# Editing a minibinder against a Comamonadaceae toxin

The target was a toxin from Comamonadaceae: MAVAPGIKPRGLMPAADETDLTCAYNAHVKAPKLFNWSPEKNQLLLRERGISFERIVFEIASGNELAVLEHPNQDSYPGQKISMVQVDEYVYAVPFIETETELFLKTIIPSRKATRQYRR

Starting minibinder: SRAELILENLAESLPGILDNAETREEAARIVIREMRELGLTENDYLSVADRAYKIDEGFADVLEDVFMEHWDEF

Every structure and binding outcome here was computed, and nothing was measured.

## 1. L46M, E64K, E69K

Carrying L46M, E64K and E69K, the binder was predicted to bind far less readily than the starting design, which remained the reference (the best so far). Binder L46 had rested against target R49 and P110, while binder E64 had hydrogen-bonded to target S111. The candidate could not be placed reliably. Lysine may suit this basic surface poorly, but no edit was isolated.

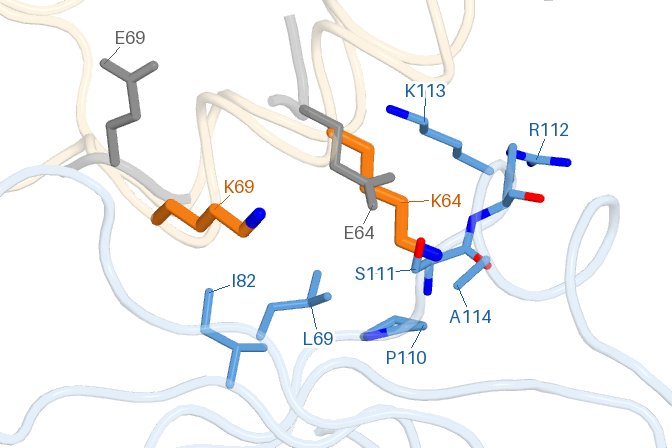
E64K and E69K overlaid on the earlier pose near target S111, R112 and K113, with old side chains gray, new ones orange and target residues blue. Each close-up shows one of several predicted models, with close polar atoms joined by dashes; the text follows the consensus of the predictions, so the two can differ.

## 2. W71Y

With W71Y, the predicted association improved, and this candidate became the reference. The tyrosine kept tryptophan's hydrogen bond to target Q80 and its contacts with target P95 and K106, and also reached target H71. A smaller polar aromatic ring may fit this site better.

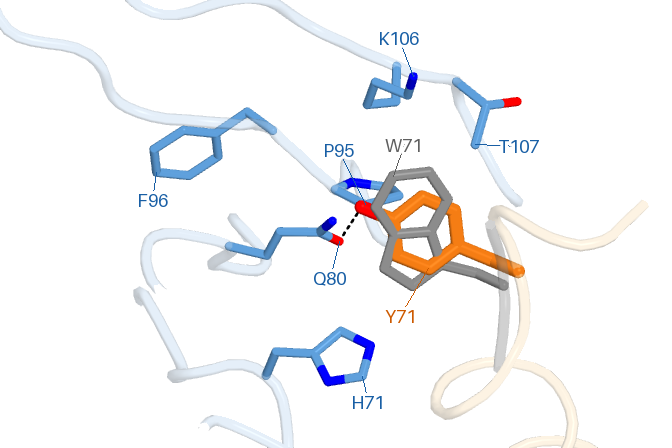
W71Y among target H71, Q80, P95 and K106.

## 3. Y53W, E64S, F67L

Y53W, E64S and F67L, all within the binding region, strongly disfavored predicted binding. Binder W53 still lay against target R112, but the shorter S64 lost the hydrogen bond to target S111, and binder L67 hardly reached target I109. Lost reach probably contributed.

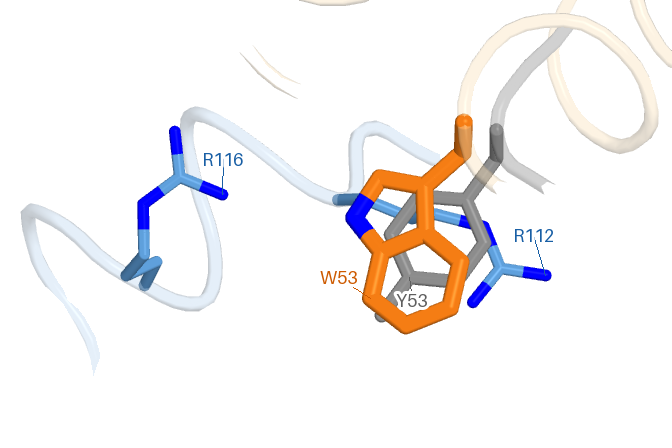
Y53W beside target R112 and R116.

## 4. A11L, N43D, E69D

In this binder, A11L, N43D and E69D boosted predicted binding and were carried forward. Binder D43 replaced hydrogen bonds to target E48 and R49 with a salt bridge to that arginine, perhaps outweighing repulsion from the glutamate. Binder position 69 shifted from target H71 and P72 to N73, while binder L11 made no lasting target contact. No single edit could be credited.

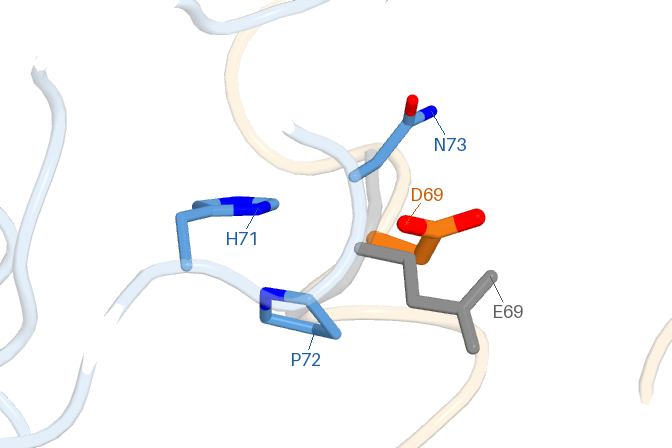
E69D near target H71, P72 and N73.

## 5. E42Y, Y53A, F67L

Given E42Y, Y53A and F67L, the binder was expected to bind far less readily. Binder E42 had formed salt bridges with target K41 and R49 and a hydrogen bond with target T107, none of which the neutral tyrosine kept. The smaller binder residues A53 and L67 only grazed target R112 and I109, respectively.

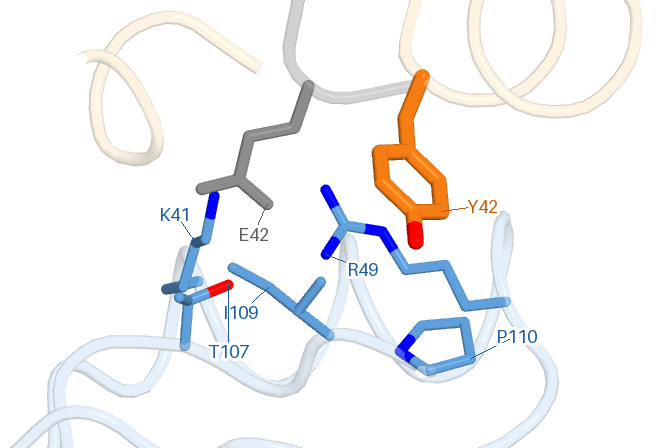
E42Y with target K41, R49, T107 and I109.

## 6. D43E, Y45L, E64Q

With D43E, Y45L and E64Q, the modelled association deteriorated. Binder E43 kept the salt bridge to target R49, and binder position 45 had no stable target contact before or after. Binder Q64 hydrogen-bonded to the backbone of target P110 instead of to S111. Losing a negative charge beside this basic stretch may have mattered.

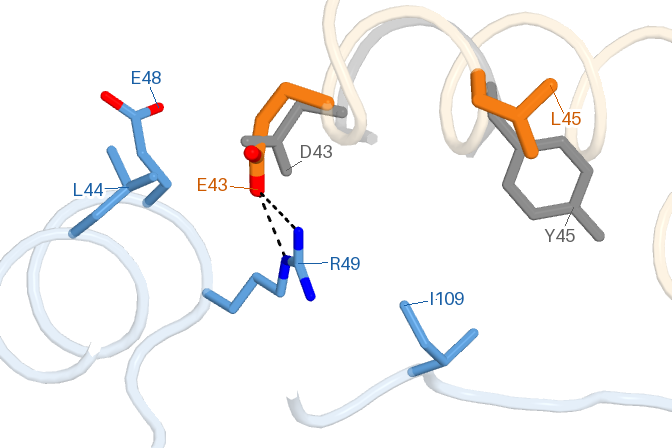
D43E and Y45L with target E48, R49 and I109.

## 7. E12R, V31A, E34K, A49R

Together, E12R, V31A, E34K and A49R favored predicted binding, giving a new reference. Unlike the alanine, binder R49 hydrogen-bonded to the backbone of target P110 and lay along target R112. Binder E64 also gained hydrogen bonds to the backbone of target R112 and K113. The other edited residues made no persistent target contact, so the long arginine at 49 was the likeliest contributor, though it was never tested alone.

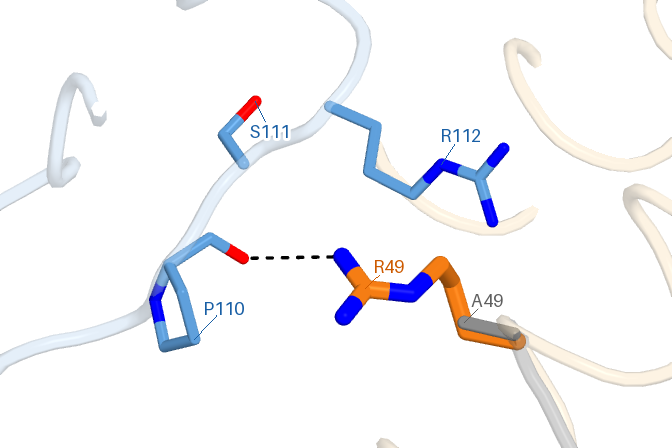
A49R beside target P110, S111 and R112.

## 8. L46F, E64I, D65P, D72E

In this binder, L46F, E64I, D65P and D72E sharply reduced predicted binding. No dependable arrangement emerged. Isoleucine could not supply binder E64's side-chain hydrogen bonds to target S111 through K113. Proline removed the charge that had paired binder D65 with target K113, and may have distorted the binder's fourth helix.

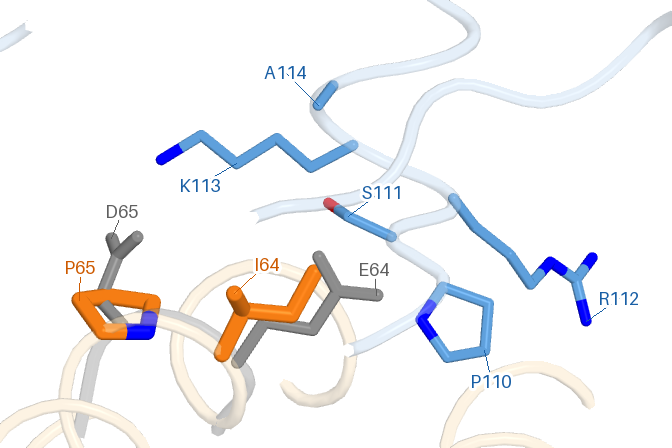
E64I and D65P overlaid on the earlier pose near target S111, R112 and K113.

## 9. L46V

Carrying L46V alone, the binder was predicted to bind far less readily. Leucine had spanned target R49 and P110, whereas valine reached only P110, and binder M68 lost contact with target A93. The site seemed to need leucine's length, although valine's lower helix propensity could also have contributed.

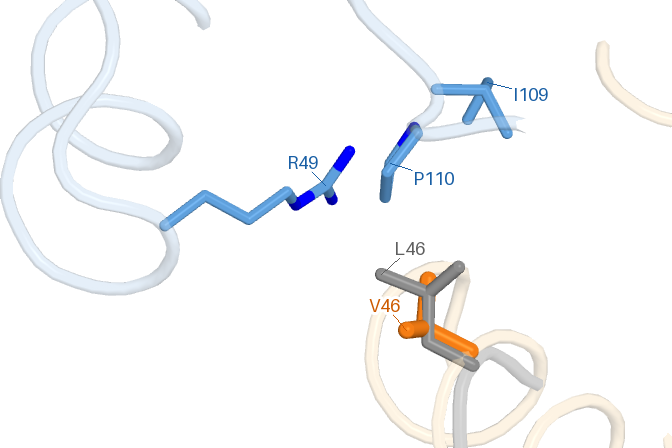
L46V with target R49, I109 and P110.

## 10. Y45M, R49P, D61E, F67W

With Y45M, R49P, D61E and F67W, the computed association deteriorated greatly, and the binder's placement became uncertain. Proline removed the binder arginine that had engaged target P110 and R112, and probably strained the third helix. Tryptophan at binder position 67 may also have been too bulky beside target I109.

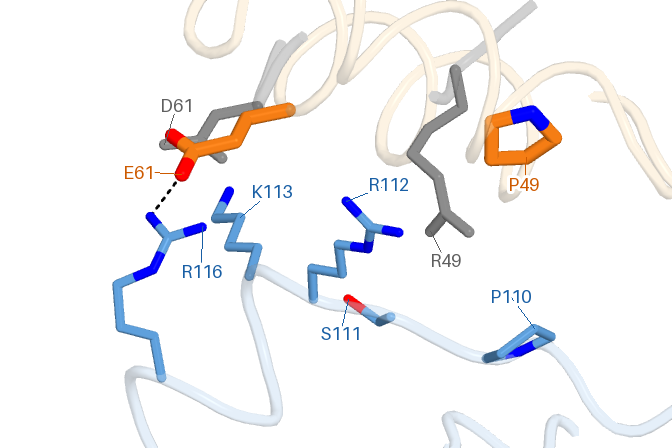
D61E and R49P with target P110, R112, K113 and R116.

## 11. Y45G

Y45G, at the edge of the binding region, disfavored predicted binding. The tyrosine had only brushed target I109, so its own contact explained little. Neighboring binder L46, however, moved from target R49 and P110 to I109, suggesting that flexible glycine loosened the helix that positioned it.

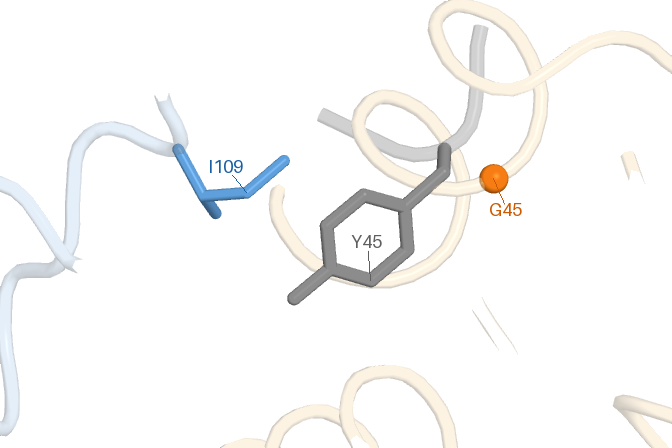
Y45G near target I109.

## 12. D43Y, Y53P, D61S

In this binder, D43Y, Y53P and D61S greatly reduced expected binding. Binder Y43 still touched target R49, but without a salt bridge. Binder S61 hydrogen-bonded to target K113 but lost the charge pairing with target R116. Binder P53 scarcely met target R112 and may have disrupted the third helix.

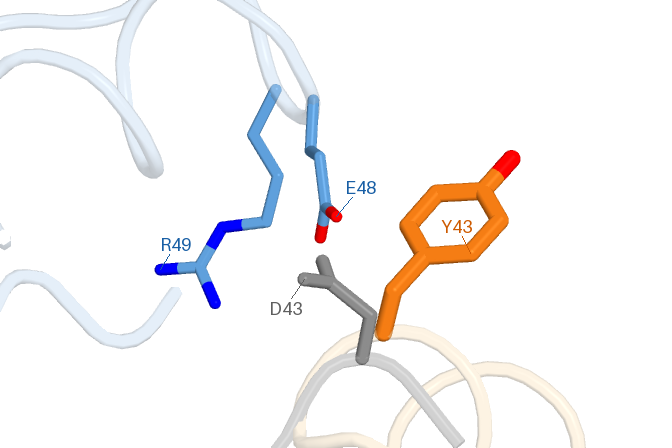
D43Y beside target E48 and R49.

## 13. E42R, D65N, D69E, D72E

Given E42R, D65N, D69E and D72E, the binder was predicted to bind far less readily, and no trustworthy complex emerged. Binder R42 put a positive charge where glutamate had paired with target K41 and R49, making repulsion plausible. D65N also neutralized the binder's salt-bridge partner for target K113.

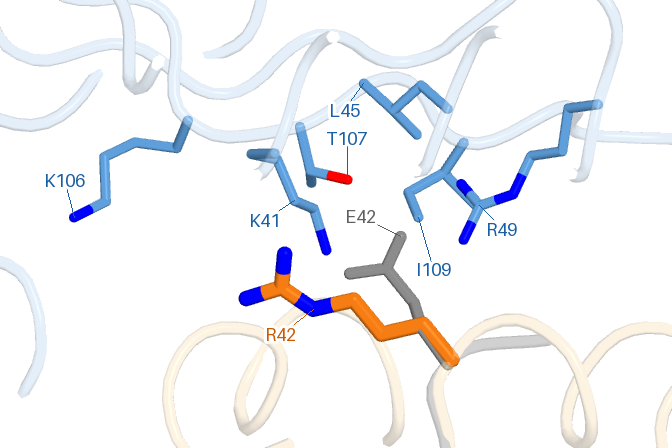
E42R overlaid on the earlier pose near target K41, R49 and T107.

## 14. D50T, Y53F, D69E, D72P

With D50T, Y53F, D69E and D72P, the modelled association deteriorated sharply. Binder T50 and P72 gave up salt bridges to target R112 and K106, respectively. Binder F53 stayed against target R112, while binder E69 touched target P72 and lost a backbone hydrogen bond to target Y77. The missing charge pairs offered a likely, unproven explanation.

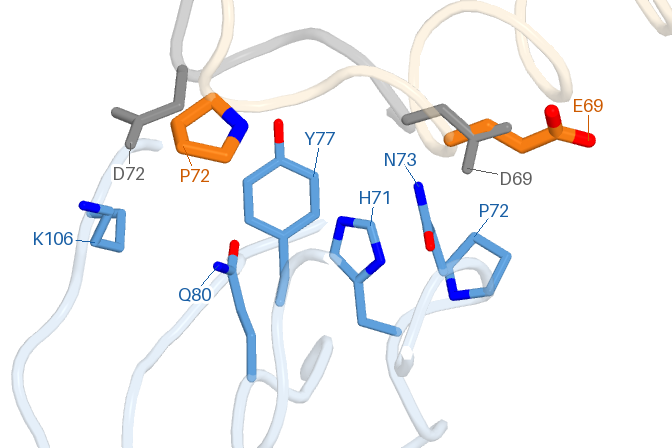
D69E and D72P with target P72, Y77 and K106.

## 15. F67Q

Within the binding region, F67Q strongly disfavored predicted binding. Glutamine still contacted target I109, but a polar amide is presumably a poor partner for that hydrophobic side chain. Binder E42 also lost its salt bridge to target K41 and its hydrogen bond to target T107, suggesting that the ring had helped seat the wider interface.

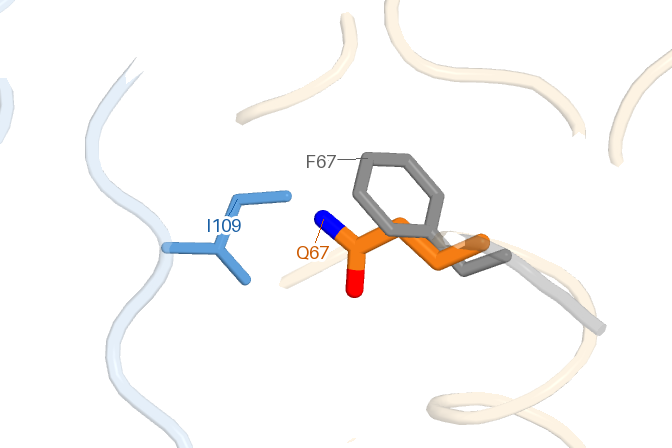
F67Q beside target I109.

## 16. E42P, L46F, Y53F, E57D

In this binder, E42P, L46F, Y53F and E57D severely reduced predicted binding. The complex was too uncertain to show new contacts. Proline removed the acid facing target K41 and R49, and binder F46 may have crowded target R49 and P110, but the edits' effects could not be separated.

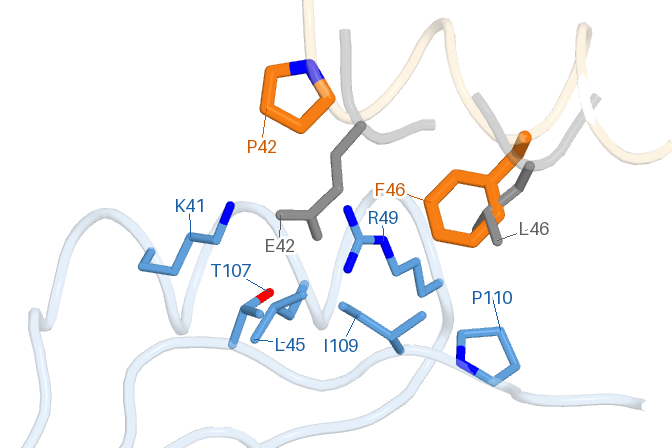
E42P and L46F with target K41, R49, I109 and P110.

## The overall best design

Candidate 7 was the best, with a confidently modelled interface and far better predicted binding than the start. It carried A11L, E12R, V31A, E34K, N43D, A49R, E69D and W71Y.

Final sequence: SRAELILENLLRSLPGILDNAETREEAARIAIRKMRELGLTEDDYLSVRDRAYKIDEGFADVLEDVFMDHYDEF

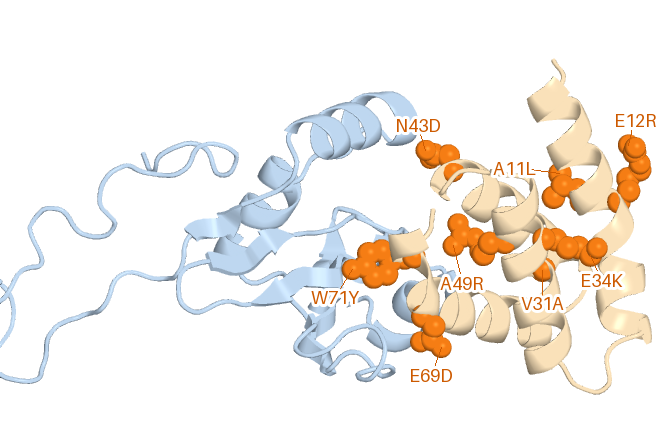
The final complex, with the target pale blue, the binder pale orange and side chains that differ from the start as orange spheres.

## What the predictions favored

The predictions favored an acidic face on the binder's third and fourth helices. Binder E42 paired with target K41 and R49, and binder D43 with the same arginine. Binder D50, D65 and D72 met target R112, K113 and K106, respectively, while binder E57 and D61 met target R116. Binder E64 and R49 supplied long, hydrogen-bonding side chains along target P110 through K113, so a well-placed positive charge was tolerated.

Single edits gave the clearest preferences: leucine over valine at binder 46, against target R49 and P110; phenylalanine over glutamine at binder 67, against target I109; and tyrosine over tryptophan at binder 71, near target Q80 and P95.

The predictions argued against glycine at binder 45. From combined edits only, they also argued against prolines in the interface helices, small residues at binder 53, and neutralizing or reversing the interface acids.